Client: My target is a transglycosylase SLT domain-containing protein: MLTRRFFLLSLSALAACGGSPHPMAKPDYNPPLHPGETTELRVLINRYSDHYGVPRTLTHRVIQRESRYRANARNGPYYGLMQILPQTARGMGFKGKPKDLLDAETNLKYAVKYLRGAWLLADGSEDRAVMWYAKGYYYEAKRRGMLKETGLR

My starting design is a 78-residue minibinder: MVELTPEERRKLRRFARRAARRLRRVPIEERGEVFEELFEEGLELIAREFSDDEKEQQELFFRLRDEFYKAFEEVAEE

Folding the sequences together gives this model.
Amino acid sequence: MLTRRFFLLSLSALAACGGSPHPMAKPDYNPPLHPGETTELRVLINRYSDHYGVPRTLTHRVIQRESRYRANARNGPYYGLMQILPQTARGMGFKGKPKDLLDAETNLKYAVKYLRGAWLLADGSEDRAVMWYAKGYYYEAKRRGMLKETGLR
Amino acid sequence: MVELTPEERRKLRRFARRAARRLRRVPIEERGEVFEELFEEGLELIAREFSDDEKEQQELFFRLRDEFYKAFEEVAEE
Repeated sequence: MLTRRFFLLSLSALAACGGSPHPMAKPDYNPPLHPGETTELRVLINRYSDHYGVPRTLTHRVIQRESRYRANARNGPYYGLMQILPQTARGMGFKGKPKDLLDAETNLKYAVKYLRGAWLLADGSEDRAVMWYAKGYYYEAKRRGMLKETGLR
Repeated sequence: MVELTPEERRKLRRFARRAARRLRRVPIEERGEVFEELFEEGLELIAREFSDDEKEQQELFFRLRDEFYKAFEEVAEE
């Protein structure tokens, strides 16, 4: 069962931060397109960010770090635009083959849902959300009693 | 960018290579959980032996992950 969940003490469970987006309209995310980003991809990224209540800036930060907007990227056991494990995607409802996660929209549909879980654990910090996404957050969600809210149960 | 001694760099690479070999032996359906464990161990190593500053720990974590990806790709090619 259990390895240790020793995160660095700097990850605070004390702050019940209101890091969730307001129900009000969100500011337009409108920088120049990043290298490798297309207009069509920008629309998809922002749509899935808004759909799952993840800050657009956060989703773009993850994509830039994980694939630099290359939907066909592979690193180790990870697939696609947001470098998701097929098993993680299946936990988010994915039912296709792993190679289907190299399709940008398919990847976003499940990986932004997983990023929402990381965001909920981040106490309003995008830096922490990026770290939760990259390293995995099952044990932290369990420790905080948030497995249902993050979609991990 | 965090400056590392040659010994420190070797220590990170050694950890990454051992982690990659360990993950290779794990069935695909179990790799997500083992992967999370390996990265928790990597963060513990970084915090214990490299830096107690959160920003430096994040930088070192991503350097460790890059080394892990490289090692994992090398194993898959063989």

How does it sit?

Consultant: Its second helix lies against the target's K135 to Y139 stretch and reaches Q87. Its third covers target M131 and A134 and extends to the target's N75 to Y78 loop. These structures and all the binding effects, however plausible, are computed rather than measured. Each trial alters the best design so far, and only improvements carry forward.

Client: The first trial is I28→E/F72→W. I28 grazes target Q87, and F72 rests on target G76 and P77. Should I worry about binding?

Consultant: No, it is predicted to improve greatly, and both replacements stay. W72 covers the same loop, while E28 brushes target P86, Q87 and R90. A broader ring or an acid near arginine could help, but this trial cannot separate them.

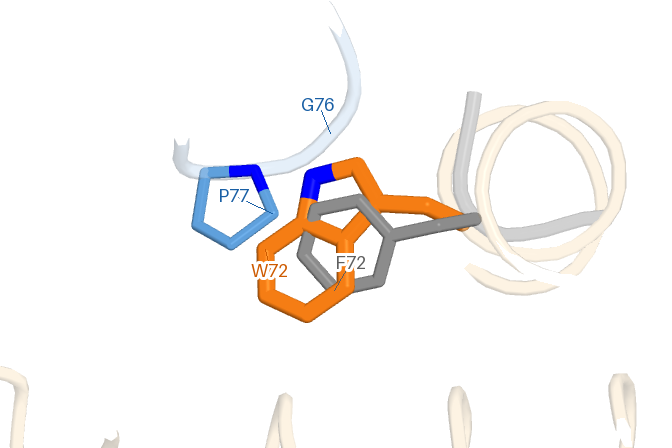
F72→W beside target G76 and P77, with the old side chain gray, the new one orange and target residues blue. Here and below, any dashes link polar atoms that lie close in one sampled model; some don't hold up in repeat predictions, and the text doesn't count them.

Client: In L23→Y/E40→I, L23 has no lasting target contact, and E40 forms a salt bridge with target K135. Enhancing, neutral or detrimental?

Consultant: Neutral, as predicted affinity goes, so neither is kept. Y23 stays off the target, and I40 skims target K135 and Y139. New packing by binder F35 and F39 may offset the lost bridge.

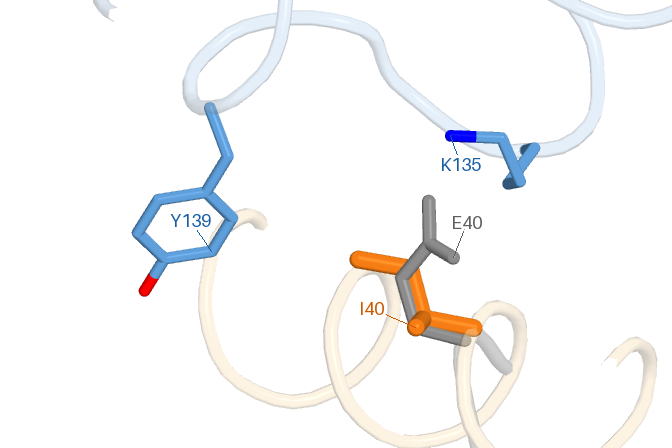
E40→I with target K135 and Y139.

Client: Is E44→I/Q58→I expected to reduce binding? E44 has no steady partner, and Q58 leans on target M131.

Consultant: No, predicted binding increases, and both carry forward. I58 sits against target D127 and M131, I44 meets target T3, and binder E36 gains a salt bridge to target K135. Isoleucine plausibly suits the nonpolar methionine, though either replacement could be responsible.

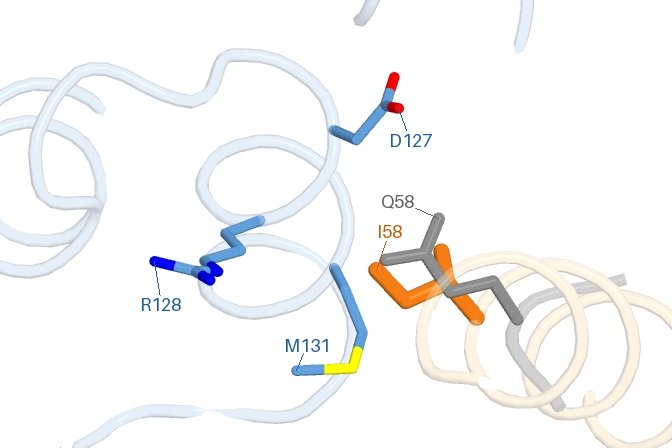
Q58→I with target D127, R128 and M131.

Client: Next is E30→D/R31→P. Both old residues graze target Q87, and R31 also brushes target P77 and L85. Should I be concerned?

Consultant: Yes, binding is predicted to worsen. Both new residues only skim Q87, and binder F39 leaves target K135. Proline restricts the backbone and may distort this part of the second helix.

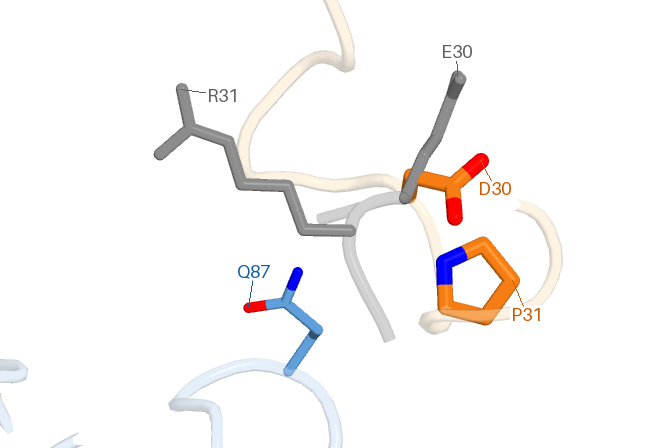
E30→D/R31→P near target Q87, with the old binder laid onto the new pose.

Client: How would you classify Q57→L/F61→E? Q57 makes no regular contact, while F61 lies against target M131, A134 and K135.

Consultant: Strongly detrimental in the prediction. The binder sits differently, with E61 just reaching target R68 and L57 still unengaged. A charged carboxylate is probably a poor substitute for a ring on that largely nonpolar patch.

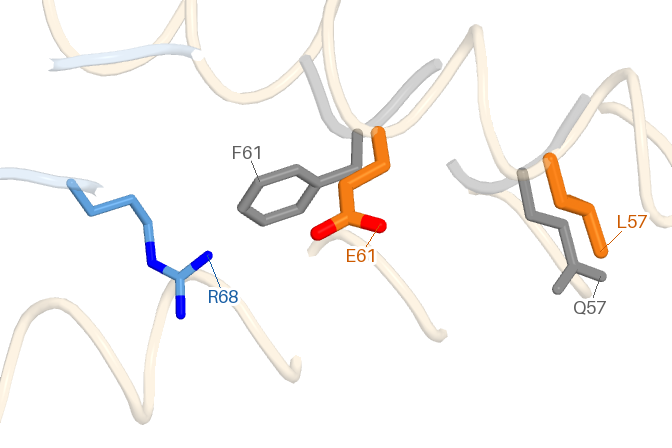
Q57→L/F61→E with target R68, the old binder overlaid on the new pose.

Client: Does F61→M/W72→I weaken modelled binding? F61 covers that same patch, and W72 covers target G76 and P77.

Consultant: Yes, predicted binding falls sharply. The binder's placement is too uncertain to assign new contacts. Losing both aromatic faces may remove too much packing.

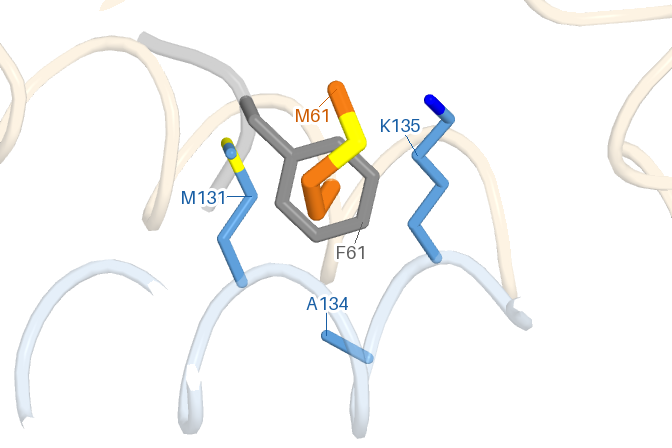
F61→M with target M131, A134 and K135.

Client: With F35→Y/E40→L, both old residues engage target K135, F35 by packing and E40 by charge. Is that cause for worry?

Consultant: Yes, binding is expected to be far worse. The binder shifts, putting Y35 on target Y78 and L40 on K135, while binder E36 also loses its bridge to that lysine. Since the I40 variant holds up, losing E40's charge seems an incomplete explanation.

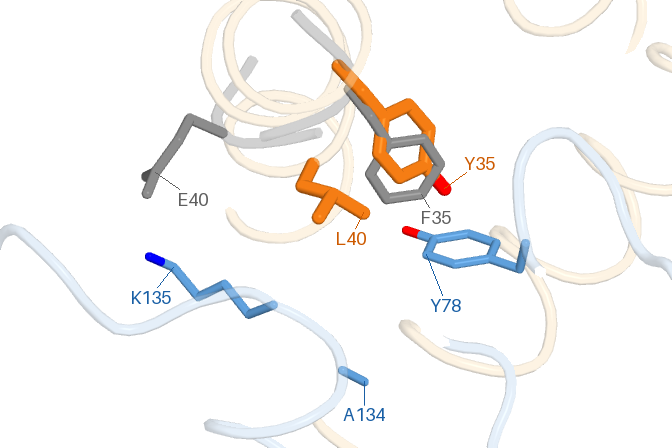
F35→Y/E40→L with target Y78, A134 and K135, the old binder overlaid on the new pose.

Client: Is E30→N/R31→P enhancing, neutral or detrimental? Again, both old residues lightly touch target Q87, with R31 also near target P77 and L85.

Consultant: Detrimental, by a large predicted margin. N30 grazes Q87, P31 grazes L85, and binder E33 and E36 lose hydrogen bonds to target Y139. Proline features in both setbacks here, making it the suspect, though it is not tested alone.

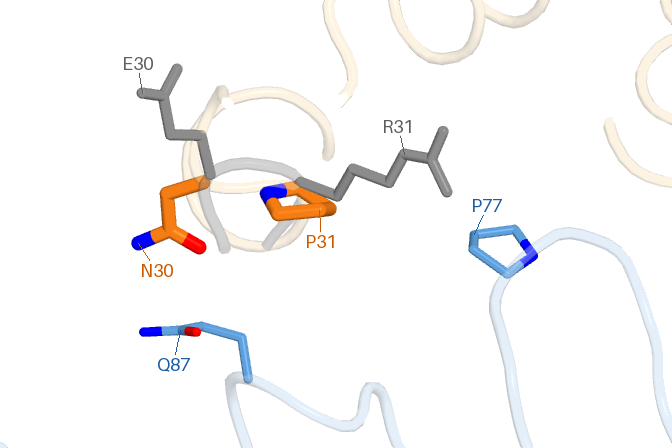
E30→N/R31→P with target P77 and Q87.

Client: Does E33→P/F61→M reduce predicted binding? E33 hydrogen-bonds to target Y139, and F61 rests on target M131, A134 and K135.

Consultant: Yes, the computed loss is large. P33 touches Y139 without the hydrogen bond, and M61 has no stable contact. Methionine apparently cannot stand in for the ring, though proline may also strain the helix.

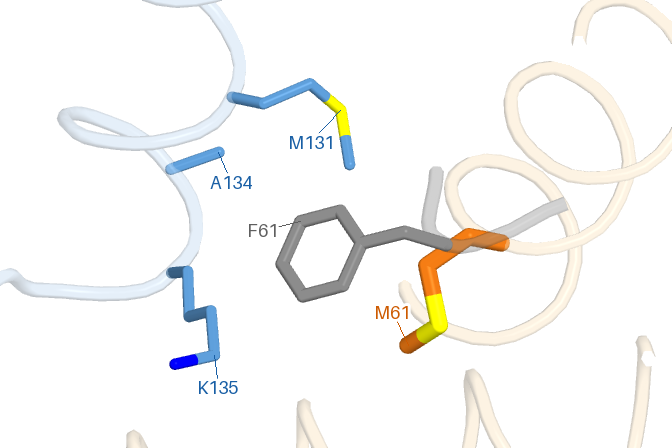
F61→M beside target M131, A134 and K135.

Client: Should I worry about F35→L/Y69→I? F35 contacts target K135, and Y69 lies on target N75 and Y78.

Consultant: No, predicted binding improves, and both join the best design so far. L35 meets Y78, and I69 keeps the loop contacts. Binder E33 and E36 gain backbone hydrogen bonds with target Q87 and Y137 respectively, giving up their links to target Y139 and K135. The smaller side chains may let the helices settle better.

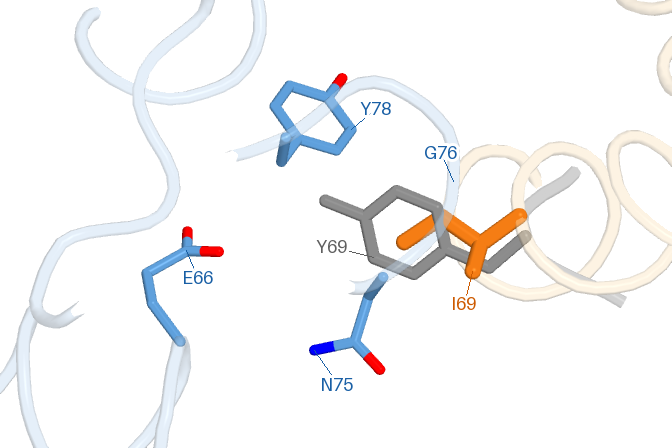
Y69→I with target E66, N75, G76 and Y78.

Client: How does E37→F/F61→E rate? E37 touches and hydrogen-bonds to target Y139, while F61 now rests on target A134 and K135.

Consultant: Strongly detrimental to modelled affinity. F37 finds no steady partner, E61 keeps only K135, and backbone hydrogen bonds to target Q87 are lost. Removing the ring and the Y139 bond could both contribute.

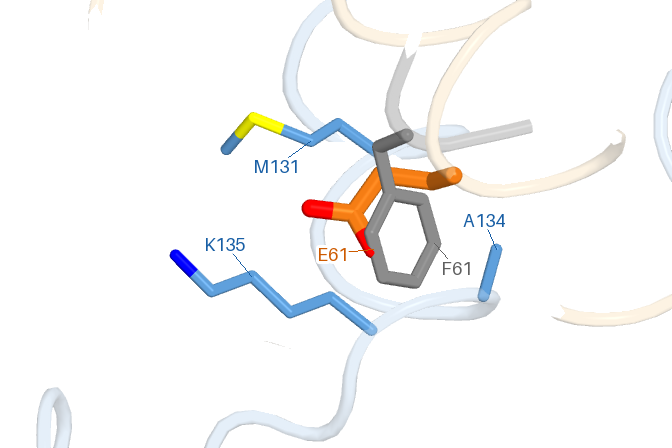
F61→E with target M131, A134 and K135.

Client: Does E36→K/F62→A lower predicted affinity? E36 nestles against target G136 to Y139, hydrogen-bonding to the backbone of Y137 and Y138. F62 covers target R65, V130, M131 and A134.

Consultant: Yes, computed affinity drops steeply. K36 merely brushes target K135 and Y138, and A62 hardly reaches target R65, which the binder's own R65 now approaches, positive against positive. Lysine cannot accept hydrogen bonds as glutamate does, and alanine probably leaves a gap.

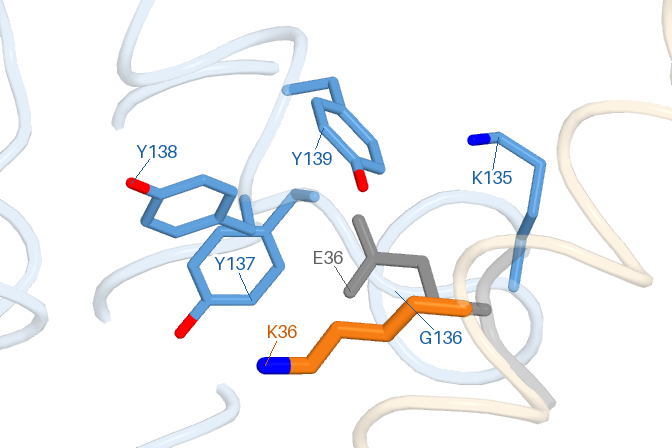
E36→K with target K135 through Y139.

Client: In E29→D/E30→R, E29 has a backbone hydrogen bond with target Q87, which E30 grazes. Might this wreck binding?

Consultant: No, it seems to leave predicted binding alone, so neither is kept. D29 retains the bond and R30 the light touch, suggesting that these contacts depend little on the side chains.

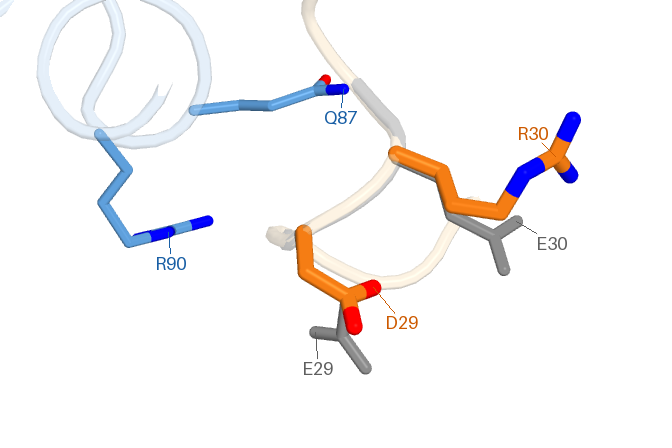
E29→D/E30→R with target Q87 and R90, the old binder overlaid on the new pose.

Client: Classify E36→I/I69→M. E36 grips target G136 to Y139, and I69 lies on target N75 and Y78.

Consultant: Detrimental, by the prediction. M69 keeps the loop contacts, whereas I36 touches G136 and Y139 without the backbone hydrogen bonds. Their loss is the likelier cause.

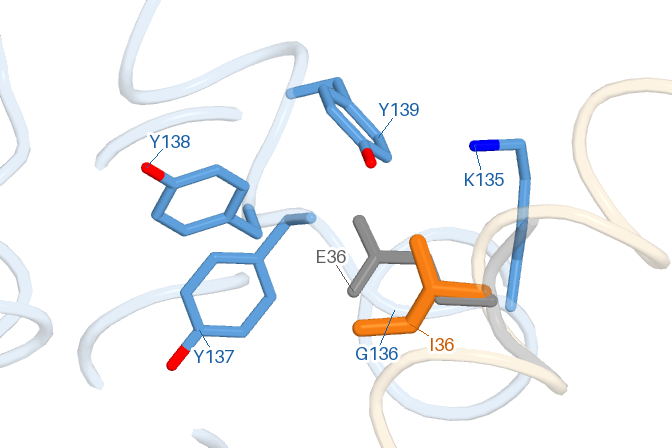
E36→I with target K135 through Y139.

Client: Does I69→P/W72→F reduce modelled binding? I69 meets target N75 and Y78, and W72 meets target G76 and P77.

Consultant: Yes, it is expected to reduce it greatly, and no reliable bound arrangement emerges. Proline probably disrupts the third helix, since the starting design accommodates F72.

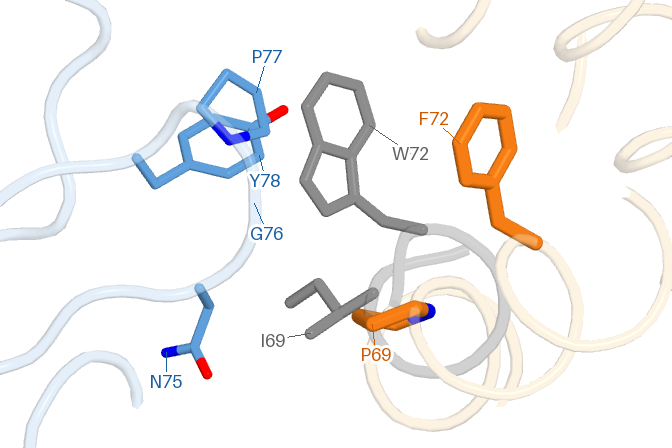
I69→P/W72→F with target N75, G76, P77 and Y78.

Client: Should I44→E/W72→F worry me? I44 now lacks a steady target contact, while W72 still covers target G76 and P77.

Consultant: No, predicted binding holds, and the best design so far stands. F72 covers the same residues, and E44 is unengaged. This hints that E28 and I58 matter more in their respective pairs, although binder E28 loses a salt bridge to target R90 here without evident cost.

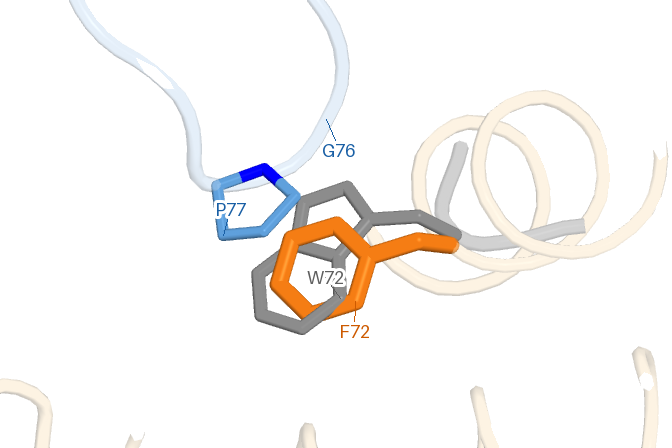
W72→F with target G76 and P77.

Client: Is E29→D/E40→L enhancing, neutral or detrimental? E29 has its backbone bond with target Q87, and E40 its bridge to target K135.

Consultant: Heavily detrimental to predicted binding. D29 keeps its bond, but the binder shifts: L40 contacts K135 while binder F39 and L43 leave it. With D29 tolerated earlier and both L40 variants shifting, leucine is the likely culprit. The contacts don't explain why isoleucine fares better there.

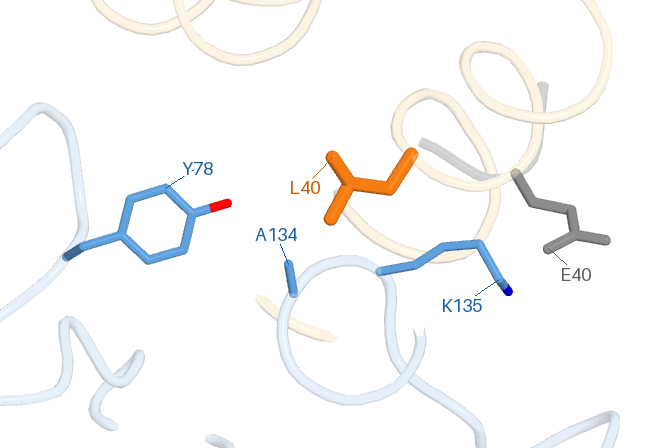
E40→L with target Y78, A134 and K135, the old binder overlaid on the new pose.

Client: Which design ranks best overall?

Consultant: The one carrying I28→E/F35→L/E44→I/Q58→I/Y69→I/F72→W, predicted to bind far better than the start: MVELTPEERRKLRRFARRAARRLRRVPEEERGEVLEELFEEGLILIAREFSDDEKEQIELFFRLRDEFIKAWEEVAEE

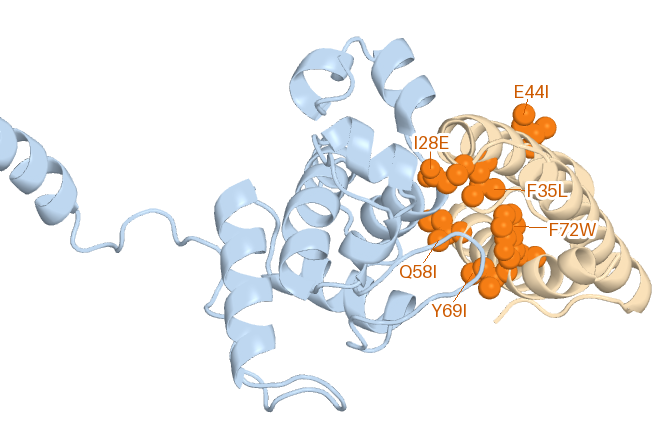
The final complex, with the target pale blue, the binder pale orange and side chains that differ from the start as orange spheres.

Client: What does this target want from a binder?

Consultant: The predictions favor a hydrophobic face on the third helix: F61 and F62 over the patch around target A134, with I58 beside target M131. Against the target's N75 to Y78 loop, they favor aliphatic side chains at binder positions 35 and 69 and an aromatic ring at 72, either tryptophan or phenylalanine.

On the second helix, they favor glutamates: E36 bonding to the backbone of target Y137 and Y138, E40 pairing with target K135 and, more tentatively, E37 at target Y139 and E28 near target R90. Binder positions 29, 30 and 44 look more forgiving.

They disfavor proline at 31, 33 or 69, leucine at 40, lysine or isoleucine at 36, and losing the rings at 61 or 62. Because the replacements come in pairs, each single-position preference remains an inference.